The surface the binder covers on its target, a cytidine deaminase from a sordariomycete fungus, is built mostly from loops, with a helix and a strand contributing a little. It mixes exposed aromatic rings with small polar residues. The binder is a 66-residue minibinder made of helices. Every structure and every binding effect described here is calculated, and nothing has been measured in a laboratory.

Target sequence: MSPSAAAAAAAAAATRTGPPILSSASDSDVSQTCAAHGLTRAEFDALREQAQANKARAYCPYSNFRVGAALLAGDGALVGGANVENASYPVTTCAERVAFGRAVTDGHHRAGFRAVAIATDLASPGSPCGMCRQCIREFCDLSVPIIMFDKDSNFCVLKLEELLPLSFGPDELGVPDPSKPRGGKA
Starting binder sequence: SDEGLSPEEKAVFFRMREATNMMRDHAATLEEAREHLEDLYPDYPELIVSALEEFVEAAAAEAANQ

In silico complex, binder last:
Amino acid sequence: MSPSAAAAAAAAAATRTGPPILSSASDSDVSQTCAAHGLTRAEFDALREQAQANKARAYCPYSNFRVGAALLAGDGALVGGANVENASYPVTTCAERVAFGRAVTDGHHRAGFRAVAIATDLASPGSPCGMCRQCIREFCDLSVPIIMFDKDSNFCVLKLEELLPLSFGPDELGVPDPSKPRGGKA
Amino acid sequence: SDEGLSPEEKAVFFRMREATNMMRDHAATLEEAREHLEDLYPDYPELIVSALEEFVEAAAAEAANQ
């Protein structure tokens, strides 16, 4: 490799911000992720499969940008979602918010959420939008892993606190965090 | 004329903006957004340029707010 090519490679690596991109095909990457976040391999695989499969369920005639989501609740439920677009852009509902709407109306929030996965058709892992980060903040502990899959199931993982530093949540407004039931303490 | 987009061009530009908004919201890069629009709308290169300019401006504004 010429010095110029090595310098260009180093510069590209230096400009990469965010977590390392991992591979679902790497047993080591998946194993380490599962160990770090208290997931079984089967749970990780189910999150990946459902998030990827839910892209096909998107209603996205305006953007043609599919997002699939999967939530793992503490009761073992795996709840999916996909983006549902509207001609009036502000009415568009992201995959994560669809999934949380389903999970909450089905009562799964009472057991808390252990992981959130999204999948897009991007060539590198995409992340939840700001509204979806705030939606996750409402129902999930700040330590919840957010697993972000690209079109080839390469992935990044961040905890919610890393995506939403100094976040505004129910505790900031004097309301108990719904994912962390508080006894009737004063 | 700059405000004289045809109804077809307005509809295409609307869809371009929906795509770039969704992609930006999911941290897509400018190159990923460009590729997406070029794949979908190869016949509208000037509209693609306009949508990508908005993408860059919006991403910069979001970074400043975070």
């Amino acid at each position: 490799m010429s010095p110029s090519a090595a310098a260009a490679a180093a510069a590209a690596a230096a400009t990469r911000t965010g977590p390392p991109i991992l591979s679902s095909a790497s047993d080591s990457d998946v194993s380490q992720t599962c160990a770090a976040h208290g997931l079984t391999r089967a749970e990780f695989d189910a999150l990946r499969e459902q998030a990827q499969a839910n892209k096909a369920r998107a209603y996205c005639p305006y953007s043609n940008f599919r997002v699939g989501a999967a939530l793992l609740a503490g009761d073992g439920a795996l709840v999916g979602g996909a983006n549902v677009e509207n001609a009036s852009y502000p009415v568009t509902t992201c995959a994560e918010r669809v999934a949380f709407g389903r999970a909450v109306t089905d009562g799964h929030h009472r057991a808390g959420f252990r992981a959130v996965a999204i999948a897009t058709d991007l060539a590198s892992p995409g992340s939840p939008c700001g509204m979806c980060r705030q939606c996750i903040r409402e129902f999930c502990d700040l330590s919840v892993p957010i697993i972000m899959f690209d079109k080839d199931s390469n992935f990044c993982v961040l905890k919610l606190e890393e995506l939403l530093p100094l976040s505004f949540g129910p505790d900031e407004l004097g309301v108990p965090d719904p994912s962390k039931p508080r006894g009737g303490k004063a | 004329s700059d405000e004289g987009l045809s109804p077809e061009e307005k509809a295409v530009f609307f869809r371009m903006r929906e795509a770039t908004n969704m992609m930006r919201d999911h941290a897509a890069t400018l190159e990923e957004a460009r590729e997406h629009l070029e794949d979908l709308y190869p016949d509208y290169p000037e509209l693609i340029v306009s949508a990508l300019e908005e993408f860059v401006e919006a991403a910069a504004a979001e970074a400043a707010n975070q």

On the target, the loop residues Tyr62, Ser63, Asn64 and Phe65 lie near Tyr89, which sits in a helix, and Val67, which sits in a strand. A second loop region, from Leu122 to Cys129, completes the patch. The binder's helix 1 covers the first group: Arg15, Glu18, Ala19, Met22, Met23 and His26 all pack there. Helix 2 adds Glu32, which packs on target Leu122 and hydrogen-bonds to Ser124 and to the backbone of Ala123 and Ser124. It also adds His36 and Leu40, which both pack on target Asn64. Each candidate below mutates the working design, meaning the best version so far.

What happens when helix 1 of the binder takes two mutations, Glu18 to Phe and Asn21 to Leu?

Prediction: this candidate is a far poorer predicted binder, so the working design stays as it is. Glu18 packs on target Tyr62, Ser63 and Tyr89, while Asn21 only grazes Tyr89. With both mutations, the model no longer settles on a trustworthy placement, so there are no new contacts to interpret. The result cannot be pinned on either mutation.

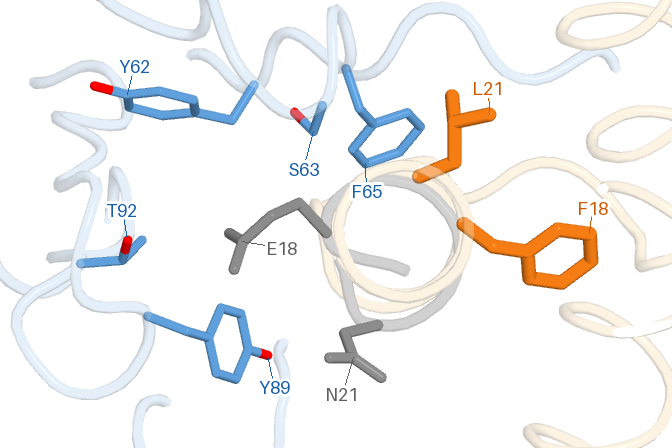
Binder Glu18 to Phe and Asn21 to Leu, laid onto the earlier pose near target Tyr62, Ser63, Phe65, Tyr89 and Thr92, with old side chains gray, new ones orange and target residues blue. Dashes in these pictures mark polar contacts in a single prediction; a bond that most other predictions lack is treated as absent in the text.

What does Ala27 to Gly do in the loop after helix 1?

Prediction: computed binding goes up, and Gly27 joins the working design. Ala27 makes only a marginal contact with target Ser127, and Gly27 makes no lasting one. The contacts therefore don't account for the gain. Glycine is more flexible than alanine, which may suit a loop, but that is an inference.

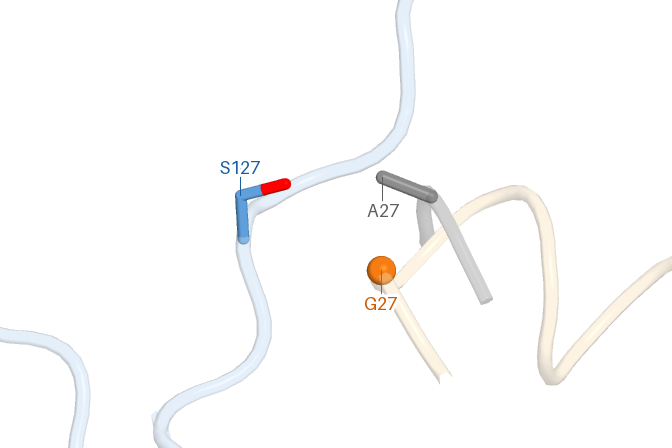
Binder Ala27 to Gly, beside target Ser127.

How does the binder respond to Leu40 to Asn in helix 2 together with Ala63 to Met in helix 3?

Prediction: a loss, and the working design is kept. Leu40 packs on target Asn64, and Asn40 hydrogen-bonds to that same residue instead. Met63 picks up packing on target Ala12, where Ala63 touches nothing steadily, and His36 adds packing on target Phe65. On paper the contacts grow, so they don't explain the poorer score, and the two mutations can't be separated.

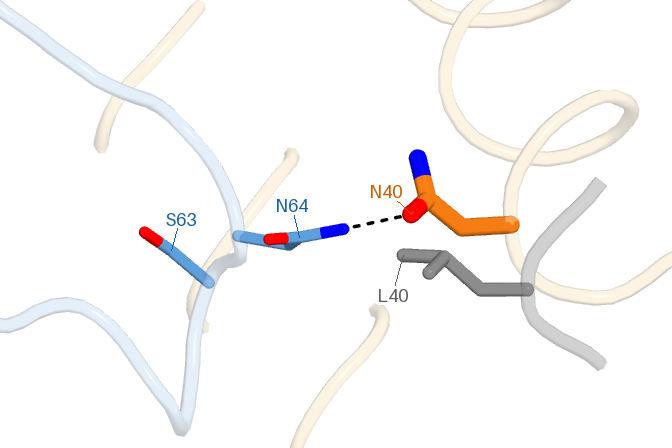
Binder Leu40 to Asn, with target Ser63 and Asn64.

And if position 40 stays greasy, with Leu40 to Ile, while Ala63 becomes Gly?

Prediction: the score hardly moves, so neither mutation is adopted. Ile40 packs on target Asn64 just as Leu40 does, and position 63 has no steady target contact before or after. Leucine and isoleucine are similar in size and equally nonpolar, which probably explains why so little changes.

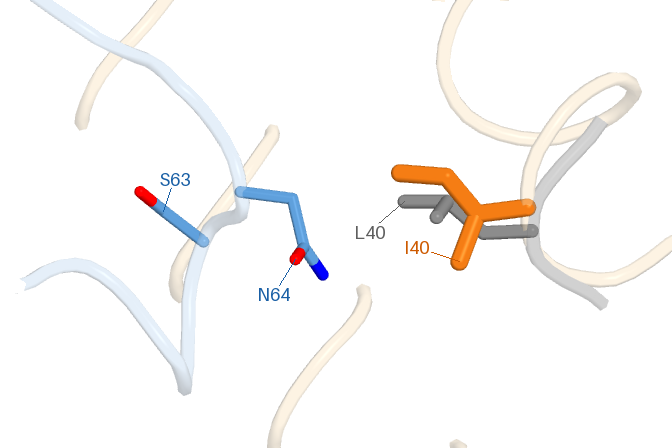
Binder Leu40 to Ile, with target Ser63 and Asn64.

What if Glu18 to Phe is tried with a different partner, Phe55 to Tyr in helix 3?

Prediction: this candidate is superior by a large margin, and both mutations enter the working design. Glu18 packs on target Tyr62 and Tyr89; Phe18 packs on both and also on Ser63, Glu85 and Asn86. Met22 shifts from target Phe65 to Tyr89, gaining a backbone hydrogen bond there. Position 55 never touches the target steadily. A likely reason is that an aromatic ring suits neighbors such as Tyr62 and Tyr89 better than a charged side chain does, though the pair was tested together.

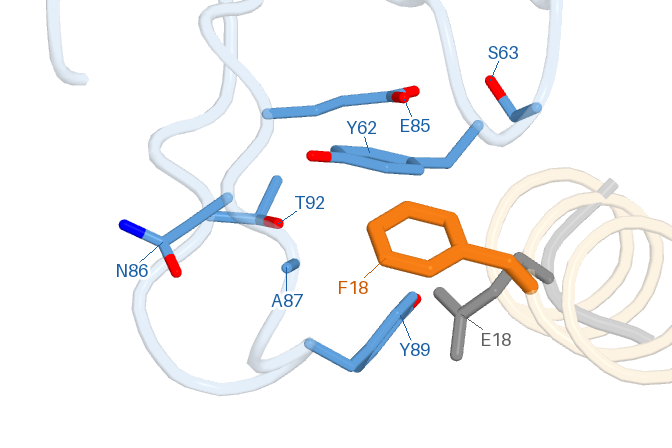
Binder Glu18 to Phe, among target Tyr62, Ser63, Glu85, Asn86, Ala87, Tyr89 and Thr92.

Does Ala58 to Gln, in helix 3, matter?

Prediction: binding is computed to be about the same, and Ala58 stays. Neither alanine nor glutamine makes a steady contact with the target here, which fits a mutation that changes little.

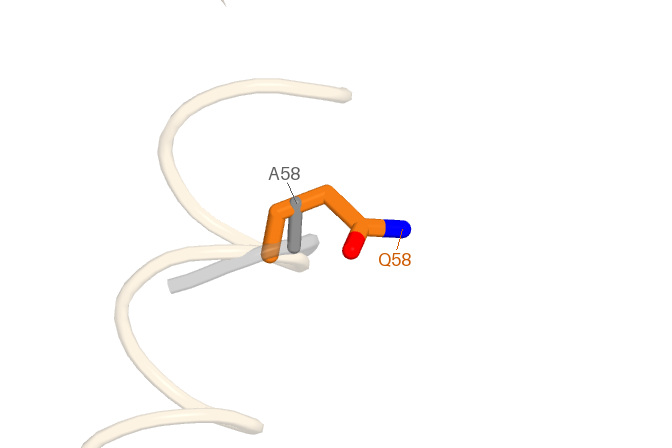
Binder Ala58 to Gln, with the old binder laid onto the new pose and no target residue close enough to be drawn.

With Phe18 in place, what does a smaller nonpolar side chain do there, through Phe18 to Val alone?

Prediction: computed binding falls sharply, and Phe18 is retained. Val18 still packs on target Tyr62, Ser63 and Tyr89 but loses Glu85 and Asn86. Around it, Asn21 stops packing on Tyr89, Met22 loses its backbone hydrogen bond to Tyr89, and Asp25 loses its own hydrogen bond to that residue. Valine is probably too small to fill the space the phenylalanine ring takes up.

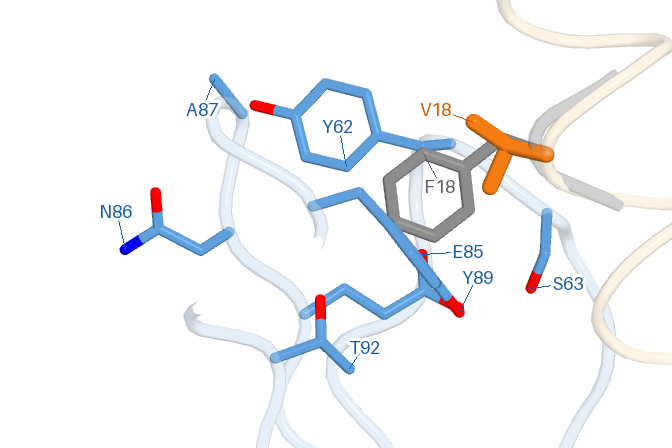
Binder Phe18 to Val, among target Tyr62, Ser63, Glu85, Asn86, Ala87, Tyr89 and Thr92.

What follows from three mutations at once: Ala19 to Leu, Asp25 to His and Glu32 to Asp?

Prediction: the candidate is far inferior by the score, and the working design is unchanged. Leu19 adds target Phe65 to the Ser63 packing of Ala19, and His25 keeps the hydrogen bond to Tyr89 while also packing on it. Asp32 holds Leu122 and the backbone of Ala123 but loses its hydrogen bonds to Ser124. Elsewhere, Met22 gives up its backbone bond to Tyr89, and His36 its bond to the backbone of Ser63. Those losses may contribute, but no single mutation can be blamed.

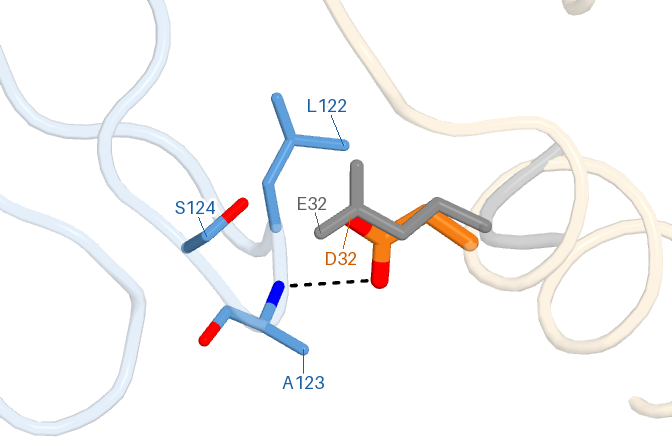
Binder Glu32 to Asp, near target Leu122, Ala123 and Ser124.

What about another trio, Arg15 to Glu, Glu32 to Ala and Leu40 to Met?

Prediction: a large loss, with nothing carried forward. Arg15 packs on target Tyr62, whereas Glu15 hydrogen-bonds to Asn64. Ala32 merely brushes Leu122 and Ser124, and all of Glu32's hydrogen bonds disappear. Met40 still packs on Asn64, but His36 loses both its packing there and its bond to the backbone of Ser63. Alanine has no polar group in its side chain to replace those bonds, a plausible part of the loss, although the three mutations arrive together.

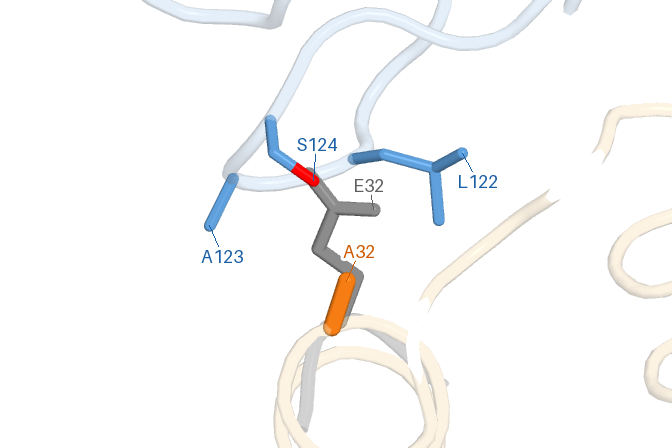
Binder Glu32 to Ala, with the old binder laid onto the new pose near target Leu122, Ala123 and Ser124.

How does Glu32 to Asp fare in other company, with Phe13 to Leu and Arg24 to Met in helix 1?

Prediction: a gain, and all three mutations join the working design. Asp32 keeps its packing on target Leu122 but drops the hydrogen bonds to Ala123 and Ser124. Positions 13 and 24 have no steady target contact before or after. Nearby, Phe14 now packs on Tyr62, and Met22 on Phe65 and Glu85. That added packing may offset the lost bonds, but which mutation brings the benefit remains unknown.

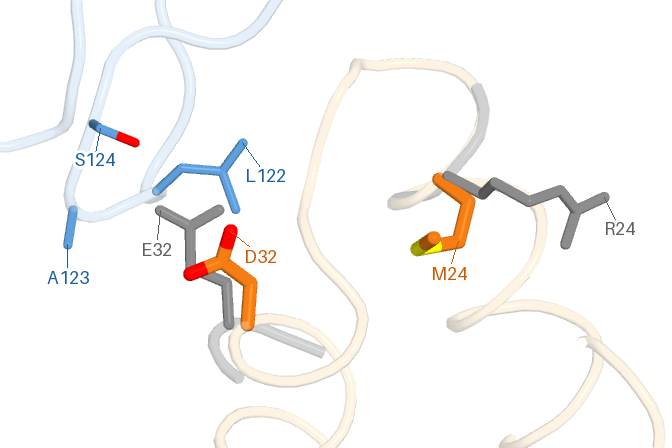
Binder Glu32 to Asp and Arg24 to Met, near target Leu122, Ala123 and Ser124.

Can the binder take Met22 to Phe, Asp25 to Val and His36 to Asp together?

Prediction: it becomes a much poorer predicted binder, and the working design stands. Phe22 reaches target Asn83, Thr92 and Cys94 but loses Ser63, Glu85 and the backbone bond to Tyr89. Val25 packs on Cys129 in place of Asp25's hydrogen bond to Tyr89. Asp36 only skims Ser63, where His36 bonds to its backbone and packs on Asn64. Valine cannot hydrogen-bond through its side chain, which may be one cause among several.

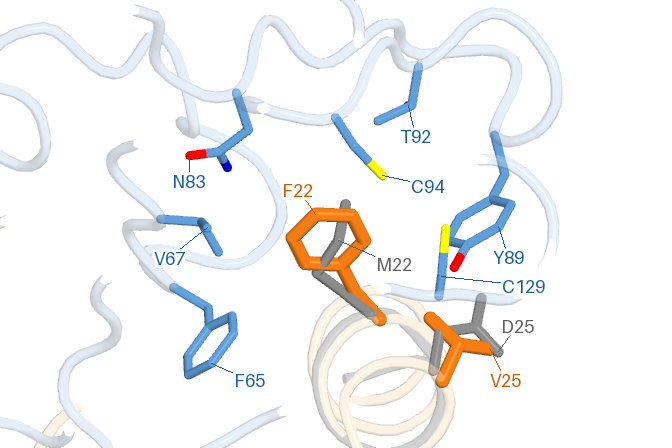
Binder Met22 to Phe and Asp25 to Val, among target Phe65, Val67, Asn83, Tyr89, Thr92, Cys94 and Cys129.

Would a larger aromatic do at position 18, with Phe18 to Trp alongside His26 to Gln?

Prediction: computed binding drops by a wide margin, and neither mutation is kept. Trp18 reaches target Thr92 but loses Asn86, while Phe14 and Arg15 both let go of Tyr62. Gln26 keeps every contact of His26: the packing on Phe65 and Val67 and the backbone-to-backbone hydrogen bond with Ser127. Tryptophan's extra bulk may disturb its neighbors, though the pairing leaves this unproven.

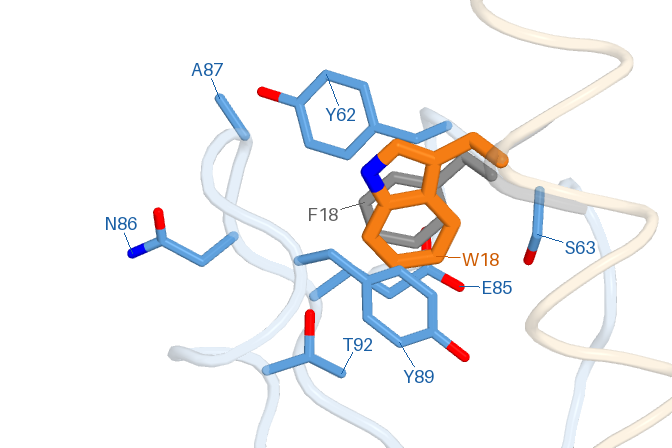
Binder Phe18 to Trp, among target Tyr62, Ser63, Glu85, Asn86, Ala87, Tyr89 and Thr92.

And a more polar ring at the same place, Phe18 to His on its own?

Prediction: the candidate is inferior by the score, so Phe18 remains. His18 packs on target Tyr62 and Tyr89 only, without Ser63, Glu85 or Asn86, and Phe14 loses Tyr62. Histidine is aromatic, but it is smaller and more polar than phenylalanine, which probably makes it a weaker filler here.

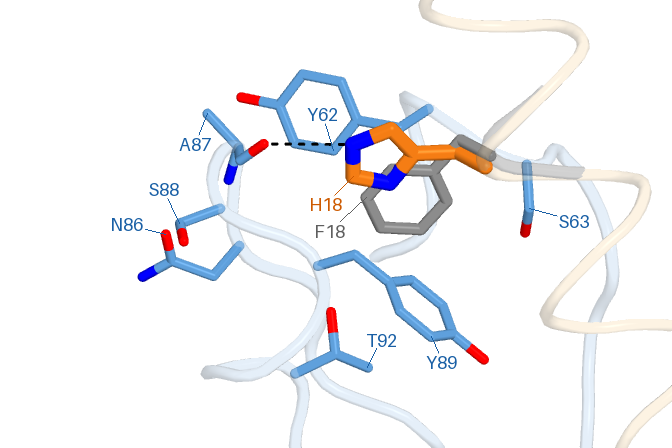
Binder Phe18 to His, among target Tyr62, Ser63, Asn86, Ala87, Ser88, Tyr89 and Thr92.

What does His26 to Tyr, near the end of helix 1, change?

Prediction: practically nothing in the score, and His26 is kept. Tyr26 retains packing on target Phe65 and Val67 and the backbone bond with Ser127. It adds packing on Cys94, Glu96, Ile118 and Pro128, plus a hydrogen bond to Glu96. The contacts don't show why so much extra touch earns no predicted gain.

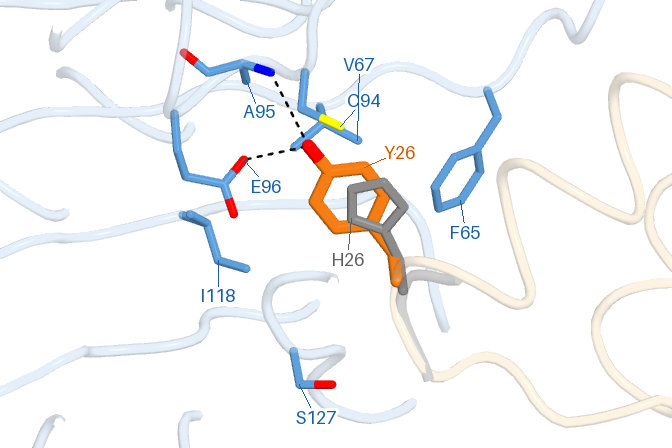
Binder His26 to Tyr, among target Phe65, Val67, Cys94, Ala95, Glu96, Ile118 and Ser127.

Finally, what if Phe14 to Gly is combined with Asp25 to Val?

Prediction: a loss, and the working design holds. Phe14 packs on target Tyr62 and Ala87, while Gly14 barely meets Tyr89. Val25 again trades the hydrogen bond to Tyr89 for packing on Cys129. Asn21 loses its backbone bond to Tyr89 and its packing there, and Met22 loses Phe65. Glycine has no side chain to pack with, a likely contributor, but the two mutations are not separated.

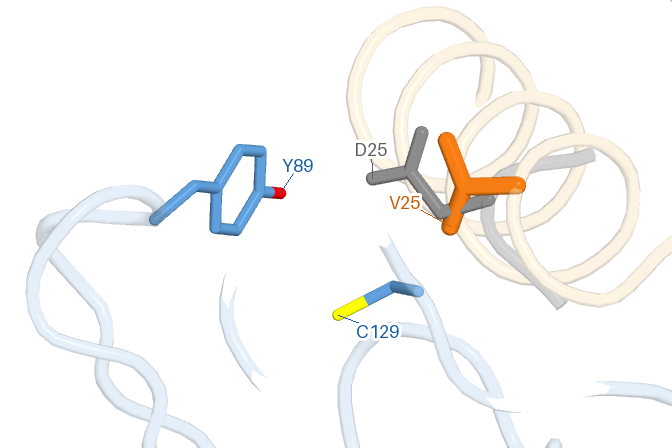
Binder Asp25 to Val, near target Tyr89 and Cys129.

The best design overall is therefore the one that gained Leu13, Met24 and Asp32, on top of Gly27, Phe18 and Tyr55. It is a far better predicted binder than the start.

Final binder sequence: SDEGLSPEEKAVLFRMRFATNMMMDHGATLEDAREHLEDLYPDYPELIVSALEEYVEAAAAEAANQ

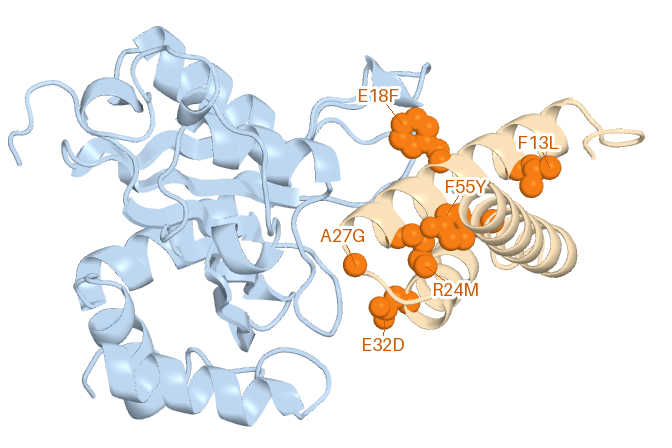
The whole final complex, with the target pale blue, the binder pale orange and the side chains that differ from the start shown as orange spheres.

What does this target want from a binder? The predictions favor a phenylalanine at position 18 above all, set against target Tyr62, Ser63, Glu85, Asn86 and Tyr89. Valine and histidine each score worse there on their own, and tryptophan does so in a pair. Around it, the design keeps Phe14 and Arg15 on Tyr62, small Ala19 on Ser63, Met22 on Phe65 and Tyr89, and Asp25 bonded to Tyr89. Replacements at these five positions appear only in losing groups, so the case for each is suggestive rather than settled.

In helix 2, an acidic residue at 32 suits the Leu122 region, and aspartate is acceptable even without its hydrogen bonds. His36 serves Ser63 and Asn64, and a branched nonpolar residue, leucine or isoleucine, suits position 40. At 26, histidine and tyrosine score alike. Gly27 is favored in the loop, for reasons the contacts leave open. What to avoid is shrinking or adding polarity at position 18, and, more tentatively, giving up the polar links to Tyr89 and Ser63. Added contacts alone are a poor guide, since several candidates gain them without a better score.